# An antibody Fv against a lipoyl-binding domain

A glutamate on an exposed strand lies at the heart of this site, with hydrophobic side chains and other charged residues around it. The target is a lipoyl-binding domain-containing protein from Hyphomicrobiales, and the binder is an antibody Fv. All structures and binding effects here are model predictions, not experimental findings.

Target sequence: MMDVKVPDNLWATATLPEGVLERWLVPDGATIGAGDPVAAIRLEEALHEVIAPAPGRLAIAAAEGAVMEPGTLLARLDPERTGSA

Starting Fv: VH: EVQLEESGPELVRPGTSVKISCKASGYTFTDYKMGWVKQRPGHGFEWIGDIDPEDGETTNNEKFRGKAILTADTSSSTAYMQLSSLTSEDSAVYFCARVWKPLGVMNYWGQGTSVTVSS VL: DIVLTQAAFSNPVTLGASASISCRSSKSLVDDDGYNALYWYLQKPGQSPQLLIYQAEILASGAPDRFSGSGSGTDFTLRISRVEAEDVGVYYCAQSYDEPRTFGGGTKLEIK

Predicted structure:
């Protein structure tokens, strides 16, 4: 089980520490691949994608409209169906 | 590290066929569709079609019906496009691009294959 | 087929200035979920297209955050703050609302 968190690097050029989860791009329970976009976060004027760090089944934890900061948990990935070992 | 490697440039005669390959690496080939796009000056980009490697099902632009045939080989993670009955109108750069099934996003592209049809 | 219309050239811009590129669709691109099925691509000379924006507004991970998208329905805009030399190329809008997928004719960004 792997966490999908708000990446720290989204704030690299931002002056405010807070963003808003605006869109989930896939439904809860979706099977996704590594690098797939799963959510979009509004930070200041821009809408940024959050990508999945690994393949797996997505379990959504944060609601649309939630305030985000670096490291906020968005979802978890269950990789049981995708990997060896 | 998703990569799409297309086959090299083709110089061919009218009336012949050519088969372009697009070898995928860095992801599970059957989890995404592969799209094909034609680019030539004066006509911009034209979508040719998509193939789902999982079941071989294609979605095709009617303009390319009978011109382009899309296939995929899951054992080699390679998509193919065969162009038949070549004319000068087929001279173009052809791109493959990975298609994310939920939204149809084409976020990874091959380097393009130049096809030149000349007498 | 849905026609996407772009001017062939942007107004030339100086380095560090802002630029805007417009795209007009012959049909509304708002899908059943309320999102626009519109994309922005940059093709630099000699390169394959690079996705910049999808769903009209979402910045793709590989795109610089100087790019932003706006608009809805039939009128869309790509904005580039602080234009850099590497931004030279042709910008295409594209739609996936209806088949066939279609692309705009492209807008060439020039730096004075």
């Amino acid at each position: 089980m792997m966490d999908v968190k708000v990446p720290d690097n989204l704030w690299a050029t931002a002056t405010l520490p807070e963003g808003v989860l605006e869109r989930w791009l896939v439904p809860d329970g979706a099977t996704i691949g590594a690098g797939d976009p799963v959510a979009a976060i509004r930070l200041e004027e821009a809408l940024h994608e959050v990508i999945a760090p690994a393949p797996g089944r997505l379990a959504i934890a944060a609601a649309e409209g939630a305030v985000m900061e670096p490291g906020t948990l968005l979802a978890r990935l269950d990789p049981e169906r995708t990997g060896s070992a | 590290e998703v990569q799409l490697e297309e086959s090299g440039p083709e110089l061919v005669r009218p009336g012949t066929s050519v088969k372009i390959s697009c070898k995928a690496s860095g992801y599970t080939f059957t989890d995404y569709k592969m799209g094909w796009v034609k680019q030539r000056p004066g006509h911009g980009f034209e979508w040719i079609g998509d193939i789902d490697p999982e079941d071989g099902e294609t979605t095709n632009n009617e303009k390319f019906r009978g011109k382009a045939i899309l296939t995929a080989d899951t054992s080699s993670s390679t998509a193919y496009m065969q162009l038949s009955s070549l004319t000068s109108e087929d001279s173009a750069v052809y791109f493959c691009a990975r298609v994310w099934k939920p939204l149809g996003v084409m976020n990874y592209w091959g380097q393009g294959t130049s096809v030149t049809v000349s007498s | 087929d849905i026609v996407l219309t772009q001017a062939a050239f942007s107004n030339p811009v100086t380095l560090g200035a802002s630029a805007s590129i417009s795209c007009r669709s012959s049909k509304s691109l708002v899908d059943d979920d309320g999102y626009n099925a519109l994309y922005w691509y940059l093709q630099k000379p000699g390169q394959s297209p690079q996705l910049l924006i999808y769903q009209a507004e979402i910045l793709a991970s590989g795109a610089p955050d100087r790019f932003s998208g706006s608009g809805s329905g039939t009128d869309f805009t790509l904005r580039i703050s602080r234009v850099e030399a590497e931004d030279v190329g042709v910008y295409y809008c594209a739609q996936s609302y209806d088949e066939p997928r279609t692309f705009g004719g492209g807008t060439k960004l020039e730096i004075k």

Numbering runs sequentially along each chain, without an antibody scheme. The glutamate is target E49. Light-chain CDR-L2 lies along its strand, while heavy-chain Y32 and W100 meet a neighbouring target loop at D36. Each mutant is compared with the parent, meaning the best design up to that point.

## CDR-L2 and CDR-H3

What does heavy-chain P102→A / light-chain S61→G do?

The mutant is predicted to bind worse. S61 packs against target E49 and hydrogen-bonds to it through both side chain and backbone, whereas glycine keeps only the backbone bond. Neither residue at heavy-chain 102 has a steady contact, but nearby W100 loses hold of target D36. Either substitution could contribute.

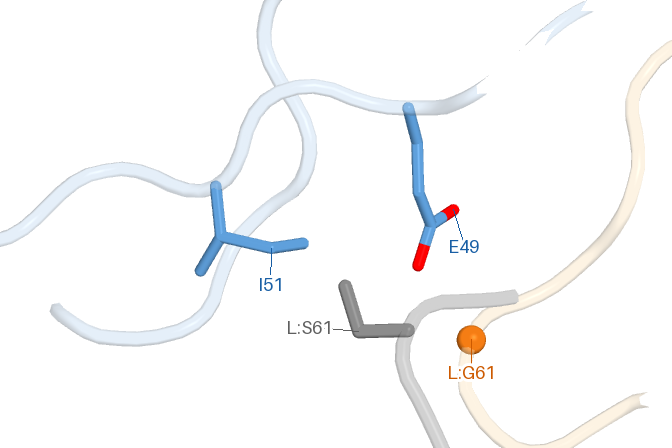
Light-chain S61→G beside target E49 and I51, with the old side chain gray, the new one orange and target residues blue. The close-ups each come from a single predicted structure, whose polar contacts are dashed; the description keeps to bonds found in a majority of the models.

How does heavy-chain R98→G / light-chain E57→D fare?

Predicted affinity falls. In the parent, E57 forms salt bridges with target R23 and R42 and rests on target L47, while R98 only grazes target D36. Aspartate may be too short for those contacts, and glycine may loosen CDR-H3, but the mutant has no reliable pose to inspect.

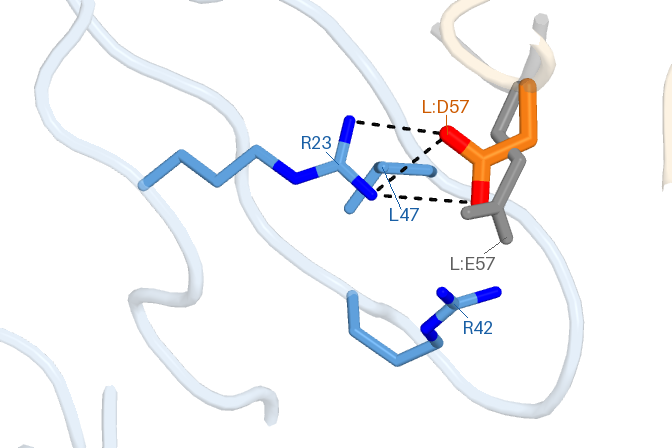
Light-chain E57→D with target R23, R42 and L47.

What happens with heavy-chain W100→V / light-chain I58→V?

Predicted affinity falls sharply. W100 covers target V26, D36 and P37, and I58 nestles among target L25, A40, L47 and E49. The mutant cannot be placed with confidence. Valine is smaller than either residue, so it probably leaves hydrophobic surface uncovered.

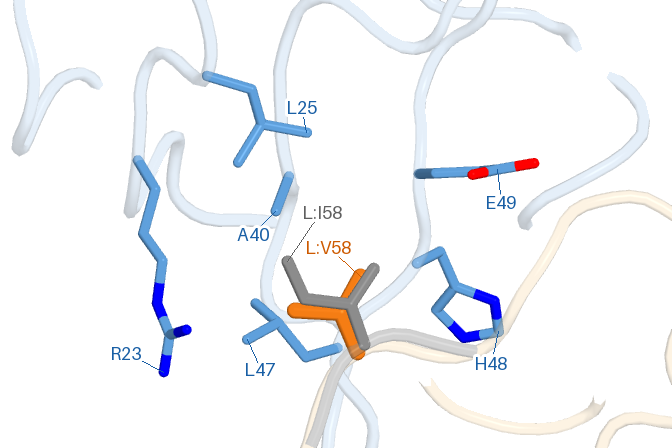
Light-chain I58→V, laid onto the parent's pose, with target L25, A40, L47 and E49.

## The light-chain loops

What follows from light-chain A37→Y/R101→K, in CDR-L1 and CDR-L3?

The pair is predicted to be severely damaging. Neither original residue steadily touches the target, and no trustworthy pose emerges, so contacts do not explain the result. A bulky tyrosine might disturb the Fv's own packing.

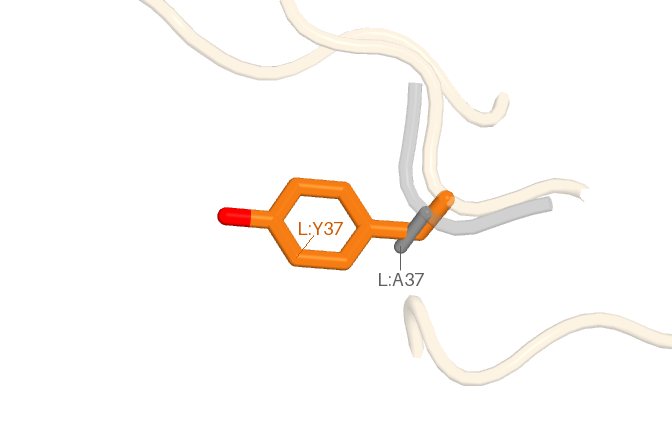
Light-chain A37→Y, with no target residue near enough to be drawn.

How does the Fv respond to light-chain L59→Q/S61→F?

It is predicted to bind worse. Q59 preserves the backbone pairing with target L47 and adds a hydrogen bond to target H48. F61 packs on target E49 and I51 but cannot replace serine's side-chain bond to E49, and light-chain D65 loses its bond to target T13. The new contacts apparently do not make up for the losses.

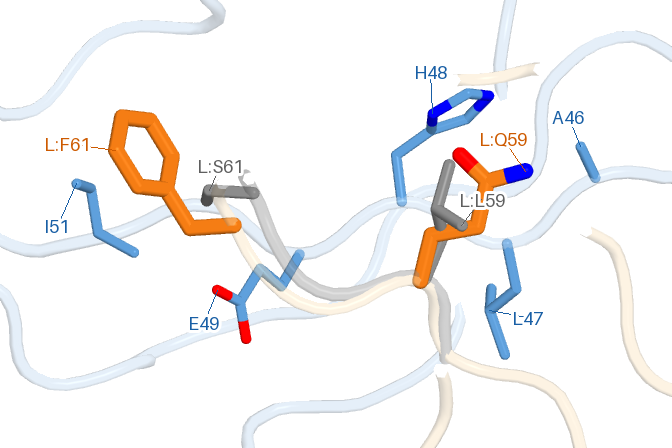
Light-chain L59→Q/S61→F along target L47, H48, E49 and I51.

What is the effect of light-chain E57→D/I58→N?

It is expected to reduce affinity greatly. The mutant's placement is uncertain, but asparagine would put a polar amide where isoleucine meets target L25, A40 and L47. Burying an amide without hydrogen-bond partners is costly, and the shortened acid at 57 may add to the penalty.

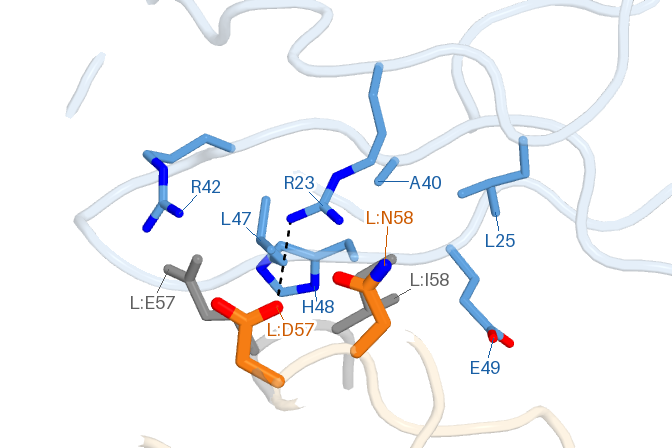
Light-chain E57→D/I58→N with target R23, L25, A40, R42, L47 and E49.

What about light-chain Y35→S/L59→T?

These substitutions are predicted to be tolerated, with binding about unchanged, and the parent stays. Serine gives up most of the packing of Y35 on target R23, which suggests that this contact is dispensable. T59 still pairs with target L47, since that bond runs between backbones.

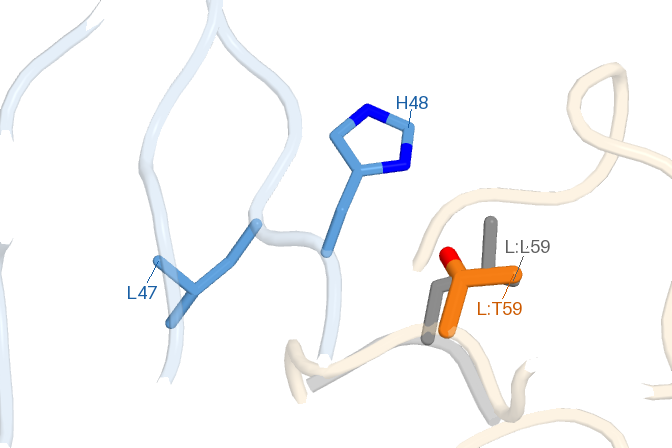
Light-chain L59→T beside target L47 and H48.

Where does light-chain Y35→W/A60→G/S61→I lead?

The combination is predicted to impair binding. W35 extends its packing from target R23 to L25, but light-chain Q55 and E57 lose their polar contacts with that arginine. G60, like alanine, only brushes target E49, and I61 retains just the backbone bond to it. Disruption at either R23 or E49 could be responsible.

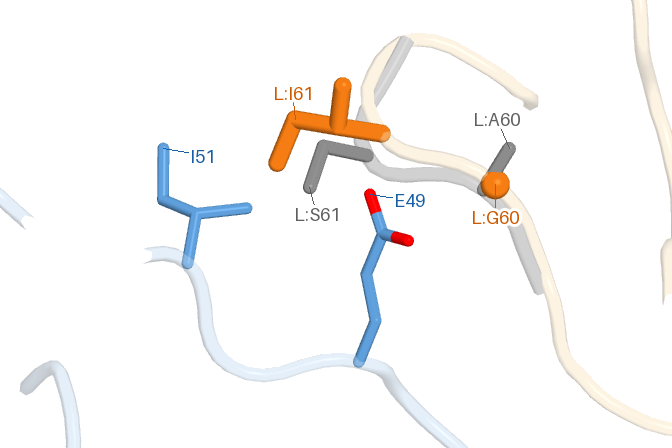
Light-chain A60→G/S61→I near target E49 and I51.

## The heavy-chain loops and CDR-L2

What comes of heavy-chain W100→M / light-chain L59→P?

Predicted affinity drops. Methionine still packs on target D36 and P37, but it loses tryptophan's contact with V26 and hydrogen bond to D36. Proline has no backbone NH, and the pairing of position 59 with target L47 disappears. A few new heavy-chain contacts form, seemingly without compensating.

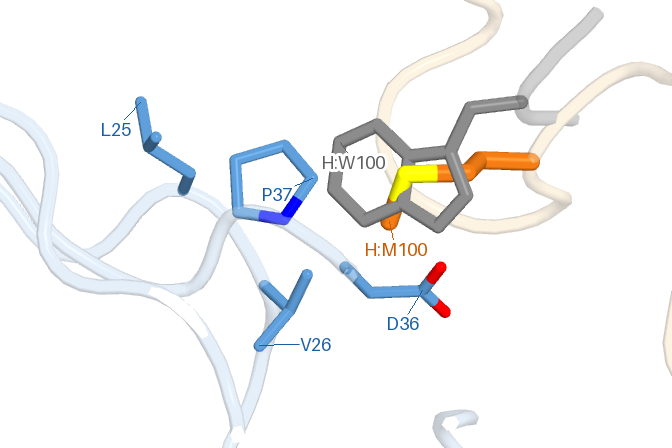
Heavy-chain W100→M with target L25, V26, D36 and P37.

How does heavy-chain Y32→L / light-chain I58→Q/L59→I perform?

It is predicted to bind far worse, and its pose is unreliable. Leucine lacks the hydroxyl with which Y32 bonds to target D36, and glutamine brings a polar group to the hydrophobic patch under I58. All three mutants replacing I58 show large predicted losses, which points to its importance, although none changes it alone.

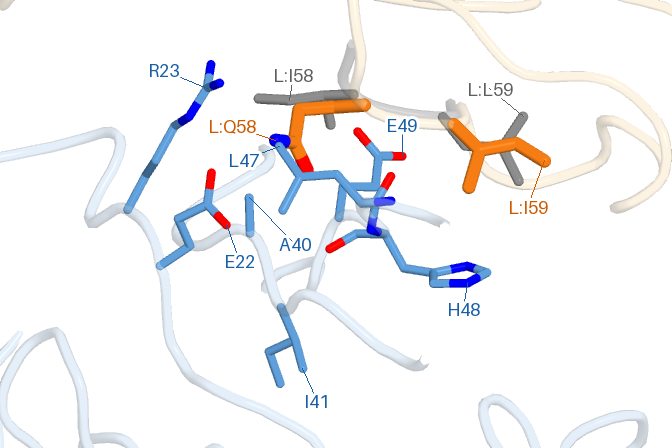
Light-chain I58→Q/L59→I, laid onto the parent's pose, with target A40, L47, H48 and E49.

What does heavy-chain T28→Q / light-chain A60→S bring?

The pair is expected to enhance affinity, and this mutant becomes the parent. Position 28 in CDR-H1 has no steady target contact before or after, and S60 touches target E49 as lightly as alanine does. The contacts leave the gain unexplained.

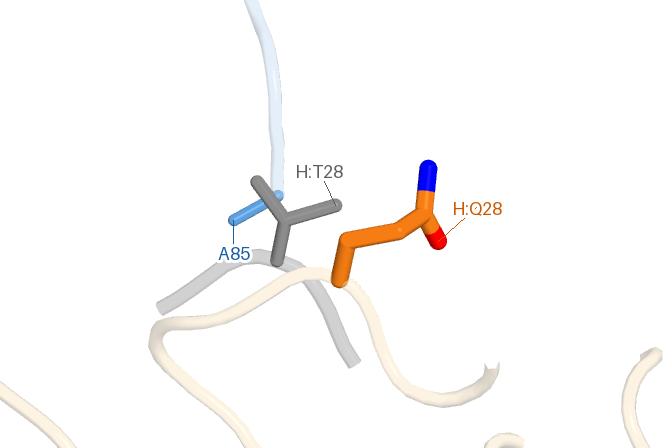
Heavy-chain T28→Q with target A85.

What happens when this parent receives heavy-chain R98→Y / light-chain Y54→M/E57→H?

Predicted affinity falls steeply. In this parent, R98 forms a salt bridge with target D36. Y54, a framework residue, packs on target L25, P37 and E49 and hydrogen-bonds to the glutamate, while E57 pairs with target R23 and R42. The replacements are ill suited to reproduce these polar contacts, but without a dependable pose the loss cannot be apportioned.

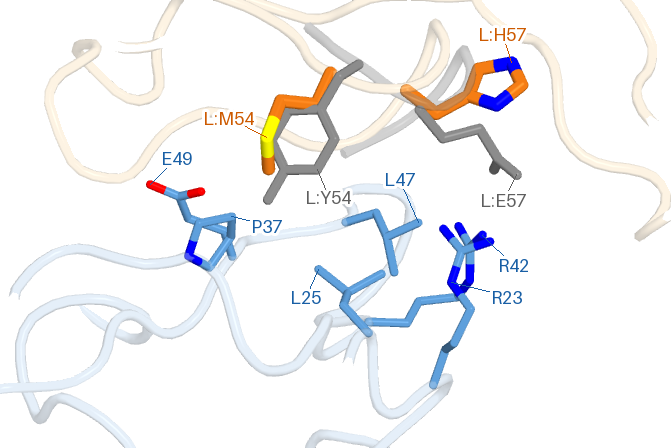
Light-chain Y54→M/E57→H with target R23, L25, P37, R42, L47 and E49.

## The far end of CDR-H3 and the target strand

What is the result of heavy-chain Y27→N/N107→R / light-chain S61→H?

The mutant is predicted to bind better, and all three substitutions carry forward. N107 has no steady contact, whereas R107 packs on target P37 and forms a salt bridge with target E49. H61 keeps serine's contacts with E49 and adds packing on target I51. Unlike glycine, phenylalanine or isoleucine, it can hydrogen-bond through its side chain.

Position 27 remains out of contact, and heavy-chain W100 loses its hold on target D36. Better pairing around E49 plausibly outweighs that loss, though no substitution is isolated.

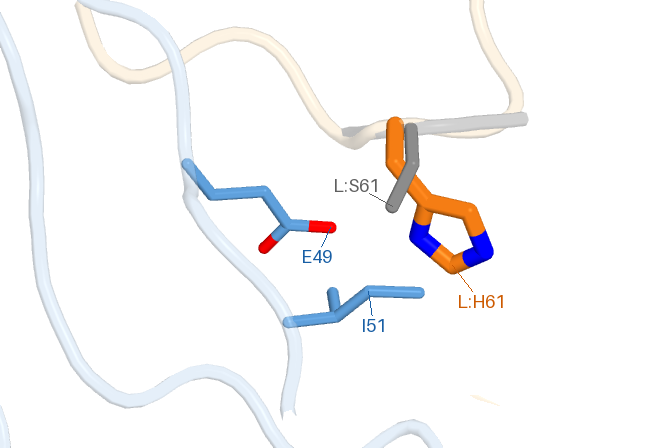
Light-chain S61→H beside target E49 and I51.

How does heavy-chain P102→A / light-chain L59→V compare?

It is predicted to impair binding. V59 keeps the backbone bonds that leucine makes here with target L47 and E49. A102 loses proline's light touch on target L25 and V26, and heavy-chain W100 regains target D36 while leaving V26. Both mutants containing P102→A fare worse in the predictions, so proline may help shape CDR-H3.

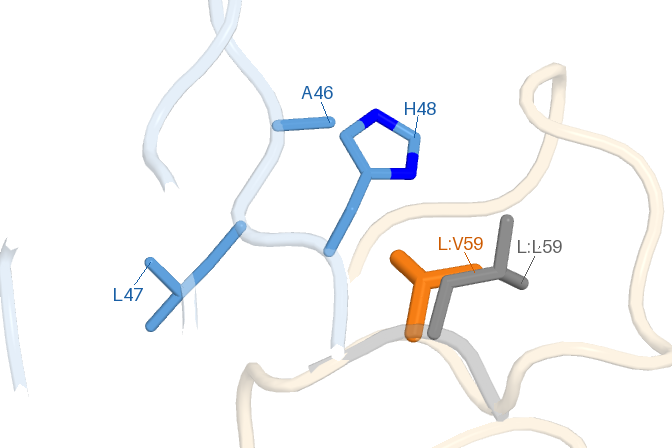
Light-chain L59→V with target A46, L47 and H48.

What does heavy-chain Y108→P / light-chain E57→R do?

Predicted affinity rises, and both substitutions are kept. E57 pairs with target R42 but also sits close to the like charge of target E22. Arginine gives up R42 for a salt bridge with E22 and still packs on target L47.

P108 loses tyrosine's faint contact with target G35. Beside it, R107 trades packing on target P37 for a bond to the G35 backbone, and W100 recovers target D36. Relief of charge repulsion and a reshaped CDR-H3 could both contribute.

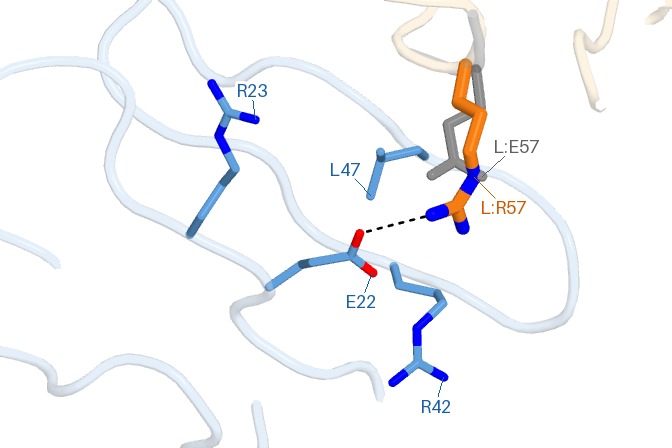
Light-chain E57→R with target E22, R23, R42 and L47.

## The resulting interface

The best design carries heavy-chain Y27→N/T28→Q/N107→R/Y108→P and light-chain E57→R/A60→S/S61→H. It is predicted to bind far better than the starting Fv, with a confidently modelled interface.

Final Fv: VH: EVQLEESGPELVRPGTSVKISCKASGNQFTDYKMGWVKQRPGHGFEWIGDIDPEDGETTNNEKFRGKAILTADTSSSTAYMQLSSLTSEDSAVYFCARVWKPLGVMRPWGQGTSVTVSS VL: DIVLTQAAFSNPVTLGASASISCRSSKSLVDDDGYNALYWYLQKPGQSPQLLIYQARILSHGAPDRFSGSGSGTDFTLRISRVEAEDVGVYYCAQSYDEPRTFGGGTKLEIK

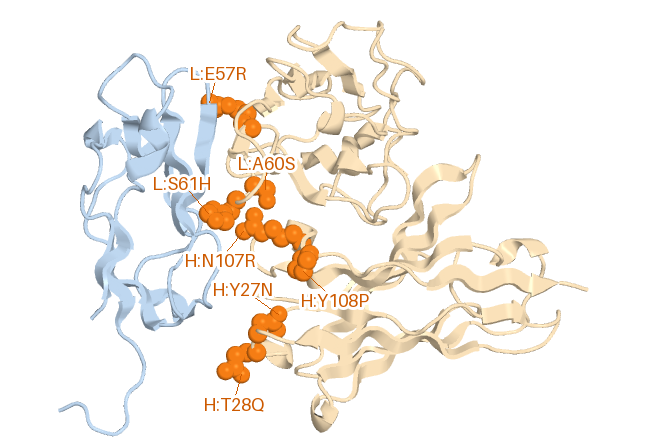
The final complex, with the target pale blue, the binder pale orange and side chains that differ from the start as orange spheres.

What does this target want from a binder?

The predictions favor hydrophobic cover for the patch at target L25, A40 and L47, supplied by light-chain I58. They favor aromatic hydrogen-bond donors against target D36, namely heavy-chain Y32 and W100, with the tryptophan also covering target V26 and P37.

Around target E49, they favor positive charge and polar partners: heavy-chain R107, light-chain Y54 and a small polar residue or histidine at light-chain 61. In the final model, H61 bonds to E49 through its backbone only and packs on target I51. Light-chain 57 suits a long charged side chain, with arginine facing target E22 in the best design. Light-chain 59 needs a backbone free to pair with target L47.

The predictions argue against smaller or polar residues at light-chain 58, aspartate at 57, proline at 59, and glycine or purely hydrophobic residues at 61. They also discourage replacing heavy-chain R98, W100 or P102. Because every mutant combines substitutions, these preferences remain inferences about the individual positions.